# A minibinder against an archaeal aspartic protease

We start with a 63-residue minibinder that lays its strands and loops against our target, a retroviral-like aspartic protease from a Candidatus Helarchaeota archaeon. Every structure and outcome here is a computed prediction, judged at the interface rather than measured.

The target: MASWVTFPLDIFKYQDHLVRDGEMKMGRIIKTITIKKDPASQGNEVAAVFDTGAERSYVKRSVLPLGVHCIPIVSFTSGLGGARREIREVCPLNGEIQGLPFNINAHPVEDIGIIDGEDIGVLVGATTMEQWDIKVHPKDQTLDLTGLRRREFIEL

The starting binder: MKQFVWFYKGEPYQLLYNPEFKTVSLIDLNTHKLLAKLSGVDEDEVEDPELVEKVIERALKLQ

The two are predicted to dock like this:
Amino acid sequence: MASWVTFPLDIFKYQDHLVRDGEMKMGRIIKTITIKKDPASQGNEVAAVFDTGAERSYVKRSVLPLGVHCIPIVSFTSGLGGARREIREVCPLNGEIQGLPFNINAHPVEDIGIIDGEDIGVLVGATTMEQWDIKVHPKDQTLDLTGLRRREFIEL
Amino acid sequence: MKQFVWFYKGEPYQLLYNPEFKTVSLIDLNTHKLLAKLSGVDEDEVEDPELVEKVIERALKLQ
Repeated sequence: MASWVTFPLDIFKYQDHLVRDGEMKMGRIIKTITIKKDPASQGNEVAAVFDTGAERSYVKRSVLPLGVHCIPIVSFTSGLGGARREIREVCPLNGEIQGLPFNINAHPVEDIGIIDGEDIGVLVGATTMEQWDIKVHPKDQTLDLTGLRRREFIEL
Repeated sequence: MKQFVWFYKGEPYQLLYNPEFKTVSLIDLNTHKLLAKLSGVDEDEVEDPELVEKVIERALKLQ
């Protein structure tokens, strides 16, 4: 049997199930972002939830900018929204938050949900946030974009 | 930052190219993992189908 080494430690989730204090410890915040076909296009403004409890990112098909290509991938089963659905594509998107560009590899879905009265167009998951060094501060309901701003100016 | 999608041996990869630093990051679109980052890459090396294959091969050897 061949051994494998490439995938053993993709993402870890820590859960403190002894004490739970509302949603402050989940690391979830809603912000407006722009999603674009390319960096030069105007794109679409959408409500985005930044959710450290989700590994993958998702986009509602109806908010995809015209001309975005979705790429076939090895399918997987998503538990998004408590419903099992098979995902067969990923849409590489150009994103922008507060003037800062980043990229989102988002799986297209029909609907993500309504959170605090906002119809969510994009879910930004942990993999995207780690890749672009975007941090959620649940206590303040803010995003820390210091790391993203640094990547724009300094190549590590 | 310029983004490109290429299929290599039937699998989809994303290249994120930074022209200011001449760096490319190779991402596996099936797993979303960053596989490698290369320096000293010219823009035409990621835009030309014949050149980009060698860039992908170099990056995959670094895994």

Binder residues V5, F7 and P12 gather around the target's I71, while Q3 rests on its P92. Binder Q14, L29 and H32 meet target strand residues V90, N105 and H107, and binder N30 holds target V74. Binder F21 and K37 reach the target's tail, around E155.

Each variant is built on the best design so far, the template, and mutations always refer to the binder.

## The central strands and their surroundings

Versus the template, Q3R with L29N is predicted to bind far worse. Q3 lay against target P92, and L29 against target V90 and N105, but the variant has no reliable pose. A longer, charged residue may crowd the first site, or a polar one may suit the valine poorly; we can't separate them.

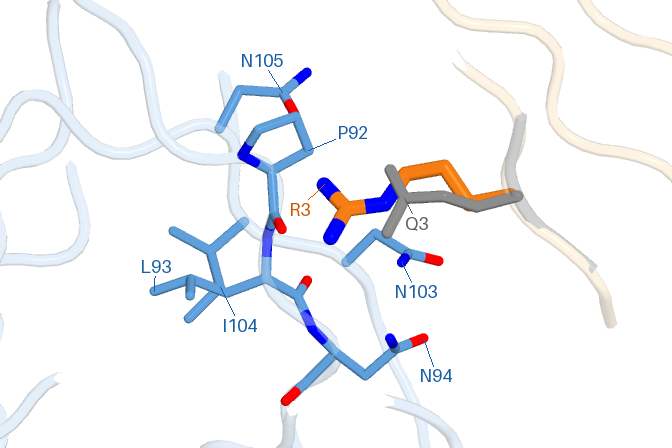
Q3R, overlaid on the earlier pose near target P92, N94 and N103, with the old side chain gray, the new one orange and target residues blue. These views use one predicted model apiece and draw its polar contacts as dashes; the text goes by what most predictions agree on, which may be fewer bonds.

Once we make K61A, binding is expected to stay about level. Neither lysine nor alanine keeps contact with the target from this spot in the binder's second helix, so we keep the template.

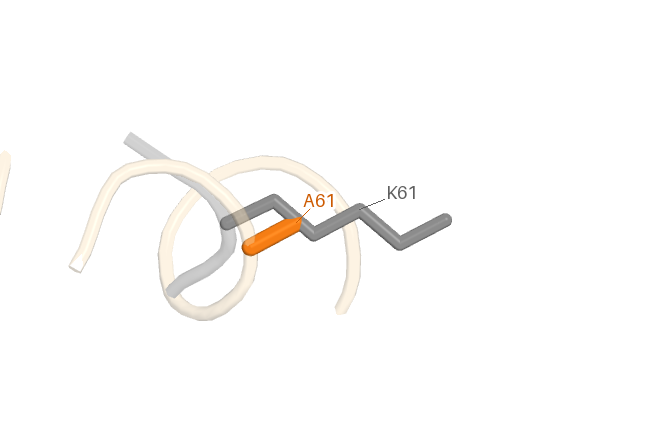
K61A, with no target residue close enough to draw.

Here's the takeaway for Q14I: predicted binding deteriorates sharply. The glutamine on the binder's second strand hydrogen-bonds to target N105. Isoleucine's side chain cannot, and no convincing complex forms, suggesting that this polar pairing helps position the binder.

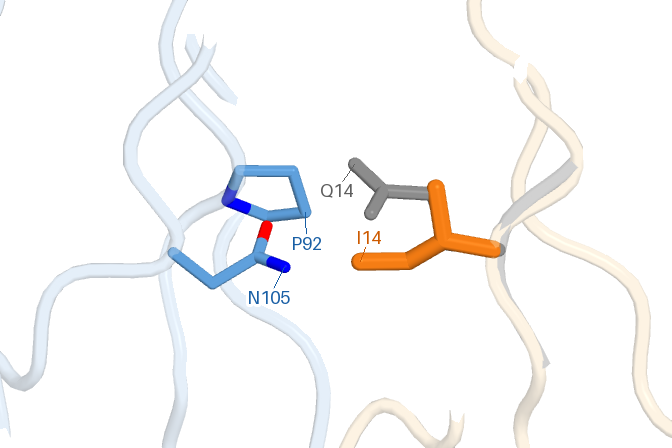
Q14I, overlaid on the earlier pose beside target P92 and N105.

With N30H, the binder appears in the prediction to hold the target less tightly. The loop asparagine touched target V74 and hydrogen-bonded to its backbone. Histidine packs against target I73 and V74, with a backbone hydrogen bond to target R56 instead. The pose shifts and binder H32 loses its packing on R56, so the ring may fit less comfortably.

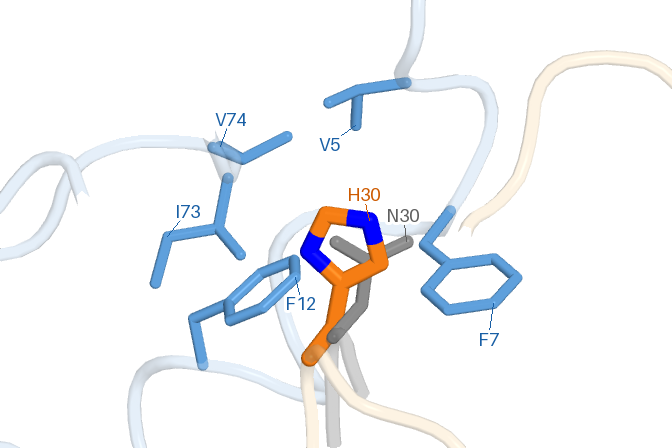
N30H near target I73 and V74, with the old binder overlaid on the new pose.

For L16A, the binding outlook is likely negative. This second-strand leucine only grazes target N103, Q131 and W132, and alanine loses touch. The binder moves: its Q3 gains contacts with target L93 and N103, but its H32 comes off target R56. Even lightly touching bulk may help seat the sheet.

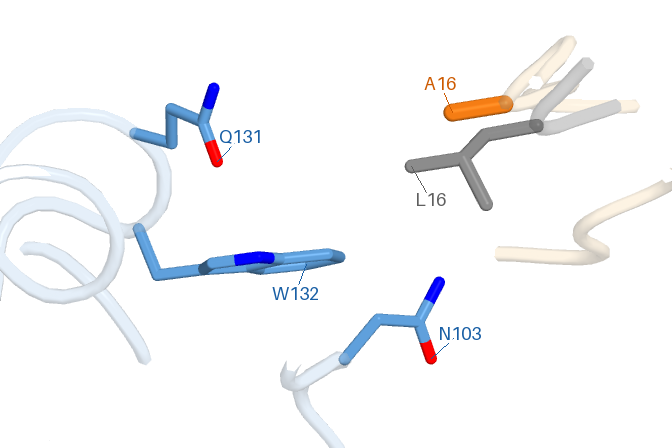
L16A beside target N103, Q131 and W132.

## The hydrophobic patch, the first strand and the tail

The model suggests that F7V with P12Y leaves affinity far lower than before. Both original residues covered target I71, with F7 also reaching target P72. Shrinking one and enlarging the other plausibly spoils that nonpolar fit, and the pose becomes uncertain.

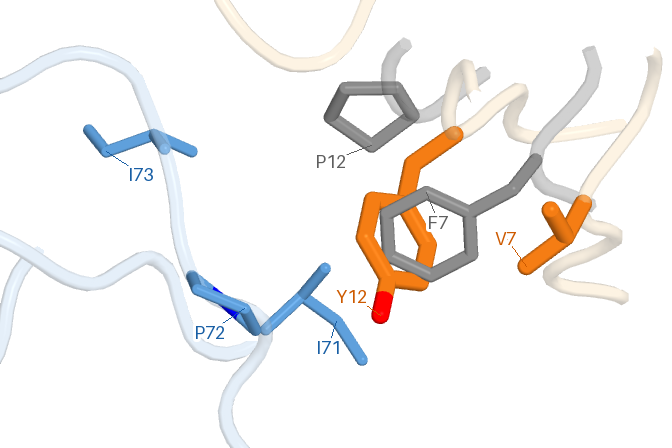
F7V and P12Y near target I71, P72 and I73.

Versus the template, P12V with F21Y is predicted to bind worse. Where proline packed against target I71, valine only brushes I71 and P72. Tyrosine keeps phenylalanine's contacts with target I154 and E155, adds L156, and hydrogen-bonds to the I154 backbone. The pose shifts, and looser packing at position 12 may outweigh those gains.

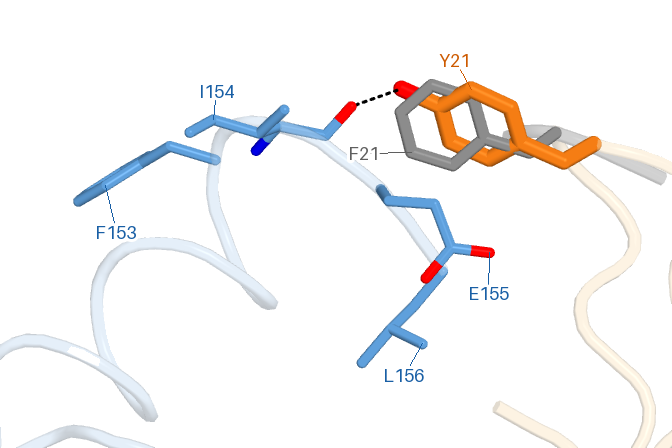
F21Y beside target I154, E155 and L156.

Once we make Q3N, binding is expected to increase. Asparagine still rests on target P92 and now hydrogen-bonds to target N94 and N103. Binder M1 gains a backbone hydrogen bond to N94, although binder P12 slips off target I71. The shorter amide seems better placed for these polar neighbors, and this becomes our template.

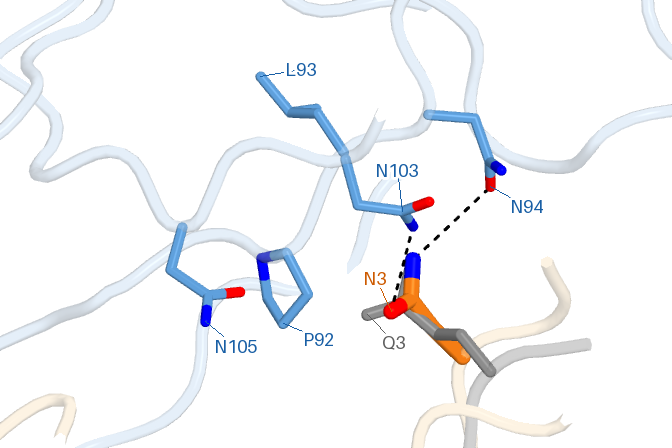
Q3N among target P92, N94 and N103.

Here's the takeaway for M1I with F21L: predicted binding deteriorates. Isoleucine keeps methionine's backbone bond to target N94 and its packing against target W132. F21 has no steady partner in this template, whereas leucine reaches target L156. These contacts don't explain the decline.

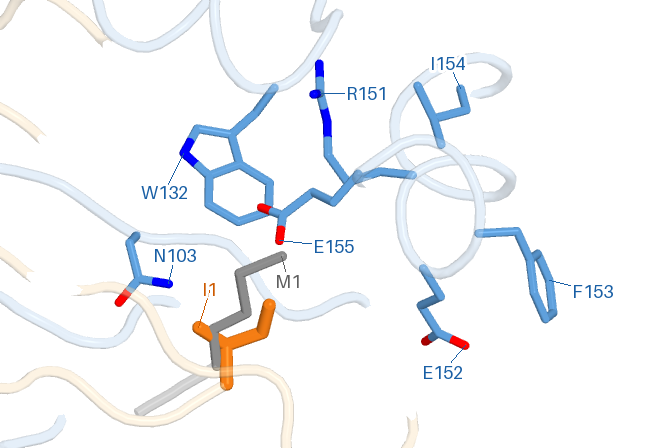
M1I near target N103 and W132.

With W6S and F21Y, the modelled binder appears to hold on more tightly. Position 6, on the first strand, has no lasting target contact either way. Tyrosine packs against target E155 and L156 and hydrogen-bonds to the E155 backbone, while binder N30 gains a backbone bond to target R56. A ring with a hydroxyl plausibly suits the tail, but F21Y also appeared in a losing pair, so we can't credit it alone. Both mutations carry forward.

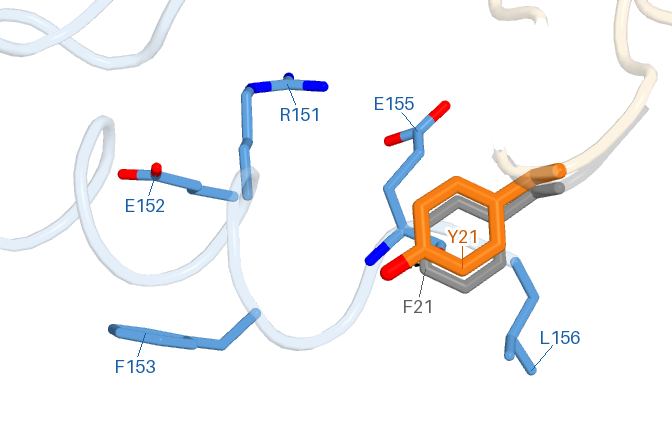
F21Y beside target E155 and L156.

For Y21K with I27S, the binding outlook is likely very negative. Tyrosine's hold on the tail is replaced by a flexible lysine, and the third-strand isoleucine that grazed target N105 and Q131 becomes small and polar. No dependable pose emerges; serine might also weaken the binder's own sheet.

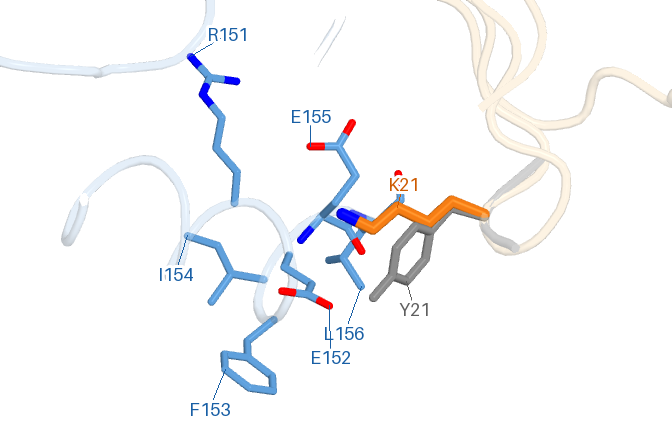
Y21K, overlaid on the earlier pose near target E155 and L156.

The model suggests that N3Y with I27P leaves affinity far lower. Tyrosine removes the compact amide that bonded to target N94 and N103. Proline, replacing that lightly touching isoleucine, lacks the backbone NH that strands use for pairing. Either could explain why the binder finds no clear placement.

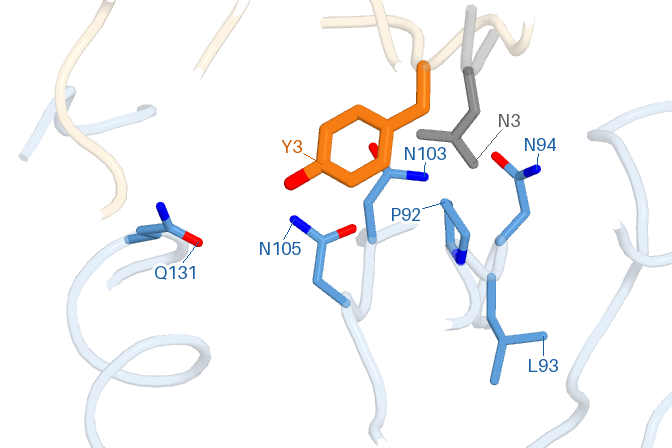
N3Y near target P92, N94 and N103.

Versus the template, F7L with K37E is predicted to bind far worse, with no trustworthy pose. Leucine removes the ring from target I71 and P72. On the fourth strand, glutamate replaces a lysine that formed a salt bridge with target E155, potentially turning attraction into repulsion.

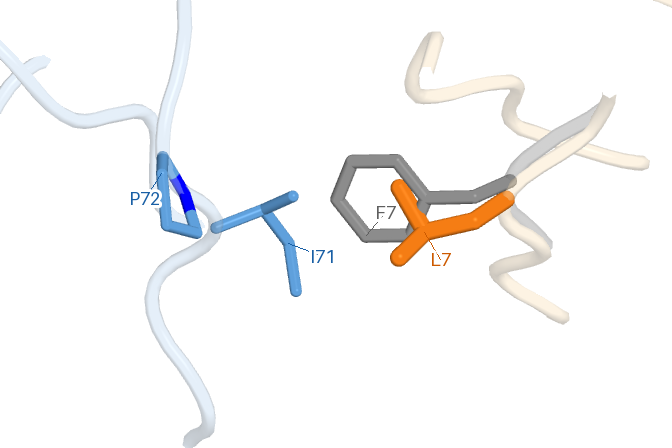
F7L beside target I71 and P72.

Once we combine F7Y and Y21K, binding is expected to decrease. Y7 hydrogen-bonds to the backbone of target P72 but loses phenylalanine's packing there and on I71. K21 still touches target E155 and bonds to the backbone of I154 instead of E155, but leaves L156. The new hydrogen bonds apparently don't repay the lost packing.

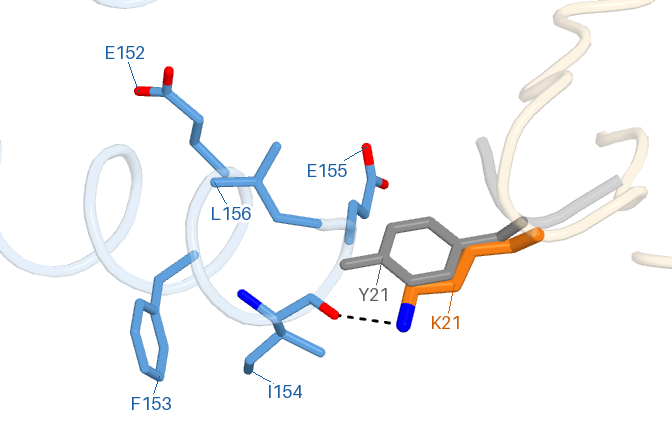
Y21K beside target I154, E155 and L156.

## Charged positions around the interface

Here's the takeaway for E20K with H32E: predicted binding improves. Loop position 20 goes from no steady contact to grazing target E152. E32 keeps histidine's hydrogen bond to target H107 while giving up its packing on target R56, N105 and H107. Binder M1 gains a backbone bond to target N103, while binder N3 and N30 lose their bonds to target N94 and R56, respectively. Charge matching may explain the gain, with lysine near the acidic tail and glutamate near R56. We keep both.

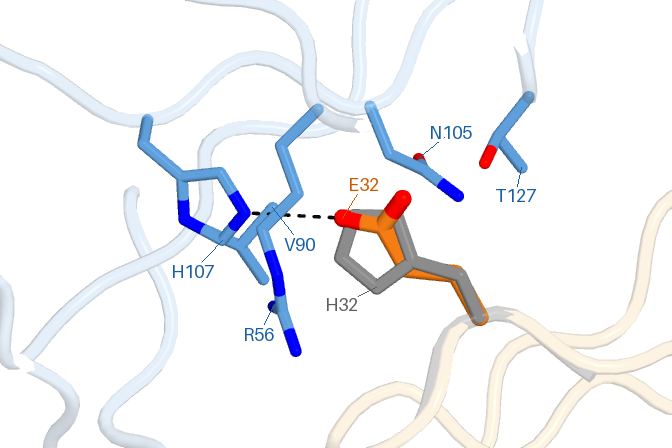
H32E near target R56, N105 and H107, with the old binder overlaid on the new pose.

With E45N and E47Q, the modelled binder appears to grip more tightly. These first-helix positions have no steady target contact before or after. Elsewhere, binder P12 regains target I71, and binder K20 and Y21 hydrogen-bond to the backbone of target E152. Binder M1 loses its bond to target N103, and binder F7 leaves target P72. The effect seems indirect, perhaps from reduced negative charge, and this becomes the template.

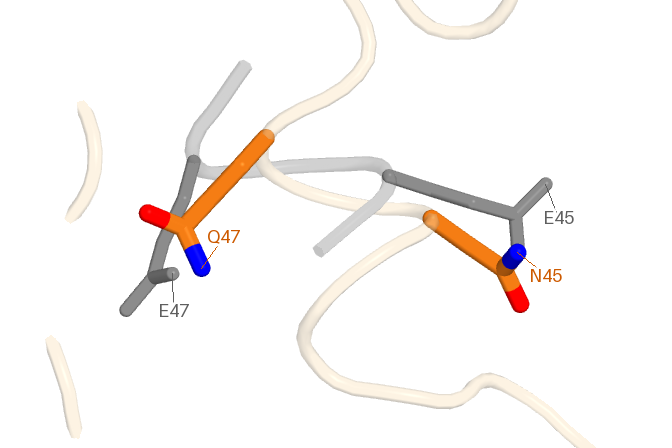
E45N and E47Q, with no target residue close enough to draw.

For L29F with E32H, the binding outlook is likely very negative. In this template, L29 packs against target V90, and E32 forms a salt bridge with target R56 besides bonding to H107. The variant has no credible pose. Histidine was tolerated here earlier, so crowding by phenylalanine is a suspect, alongside the lost salt bridge.

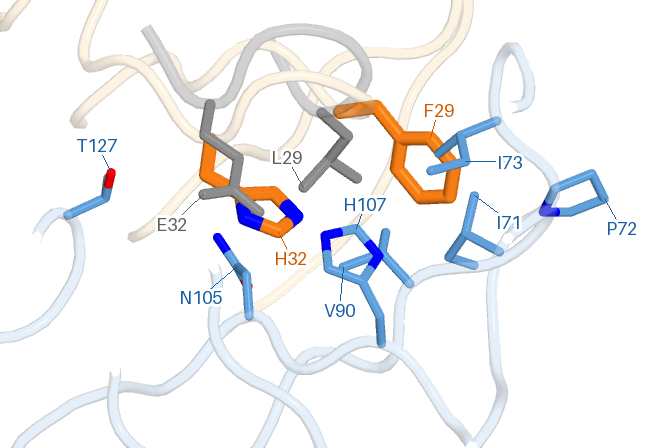
L29F and E32H, overlaid on the earlier pose near target V90, N105 and H107.

## What this target wants

The best design carries Q3N, W6S, E20K, F21Y, H32E, E45N and E47Q. It is predicted to bind far better than the start, with a confidently modelled interface.

Its sequence: MKNFVSFYKGEPYQLLYNPKYKTVSLIDLNTEKLLAKLSGVDEDNVQDPELVEKVIERALKLQ

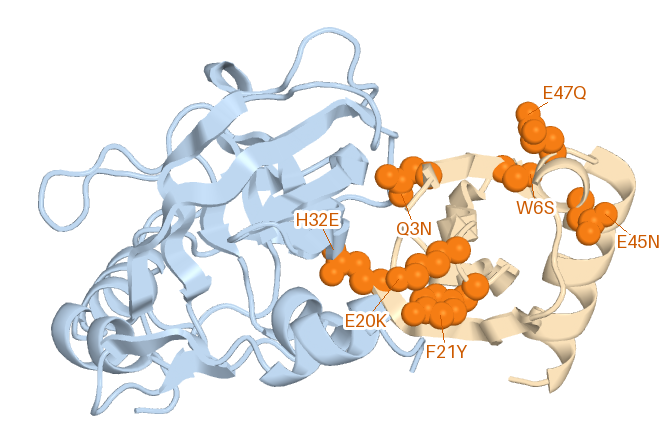
The final complex, with the target pale blue, the binder pale orange and the side chains changed from the start as orange spheres.

The predictions favor nonpolar cover where the target is nonpolar: binder V5, F7 and P12 over target I71, binder L29 on target V90, and binder M1 and L16 against target W132. They favor amides at binder positions 3, 14 and 30, bonding to target N103, N105 and the V74 backbone, respectively.

Along the target's tail, the preferred design offers K20 and Y21 to the backbone, N18 and T23 as hydrogen-bond partners for E155, and K37 for a salt bridge with it. Binder E32 complements target R56 and H107, and neutral amides are favored at binder positions 45 and 47.

The predictions argue against losing the amide at binder position 14, trimming L16, or putting histidine at 30. With less certainty, because these mutations came in pairs, they also discourage bulky residues at 3, lysine at 21, an acid at 37, and replacing F7, P12, I27 or L29.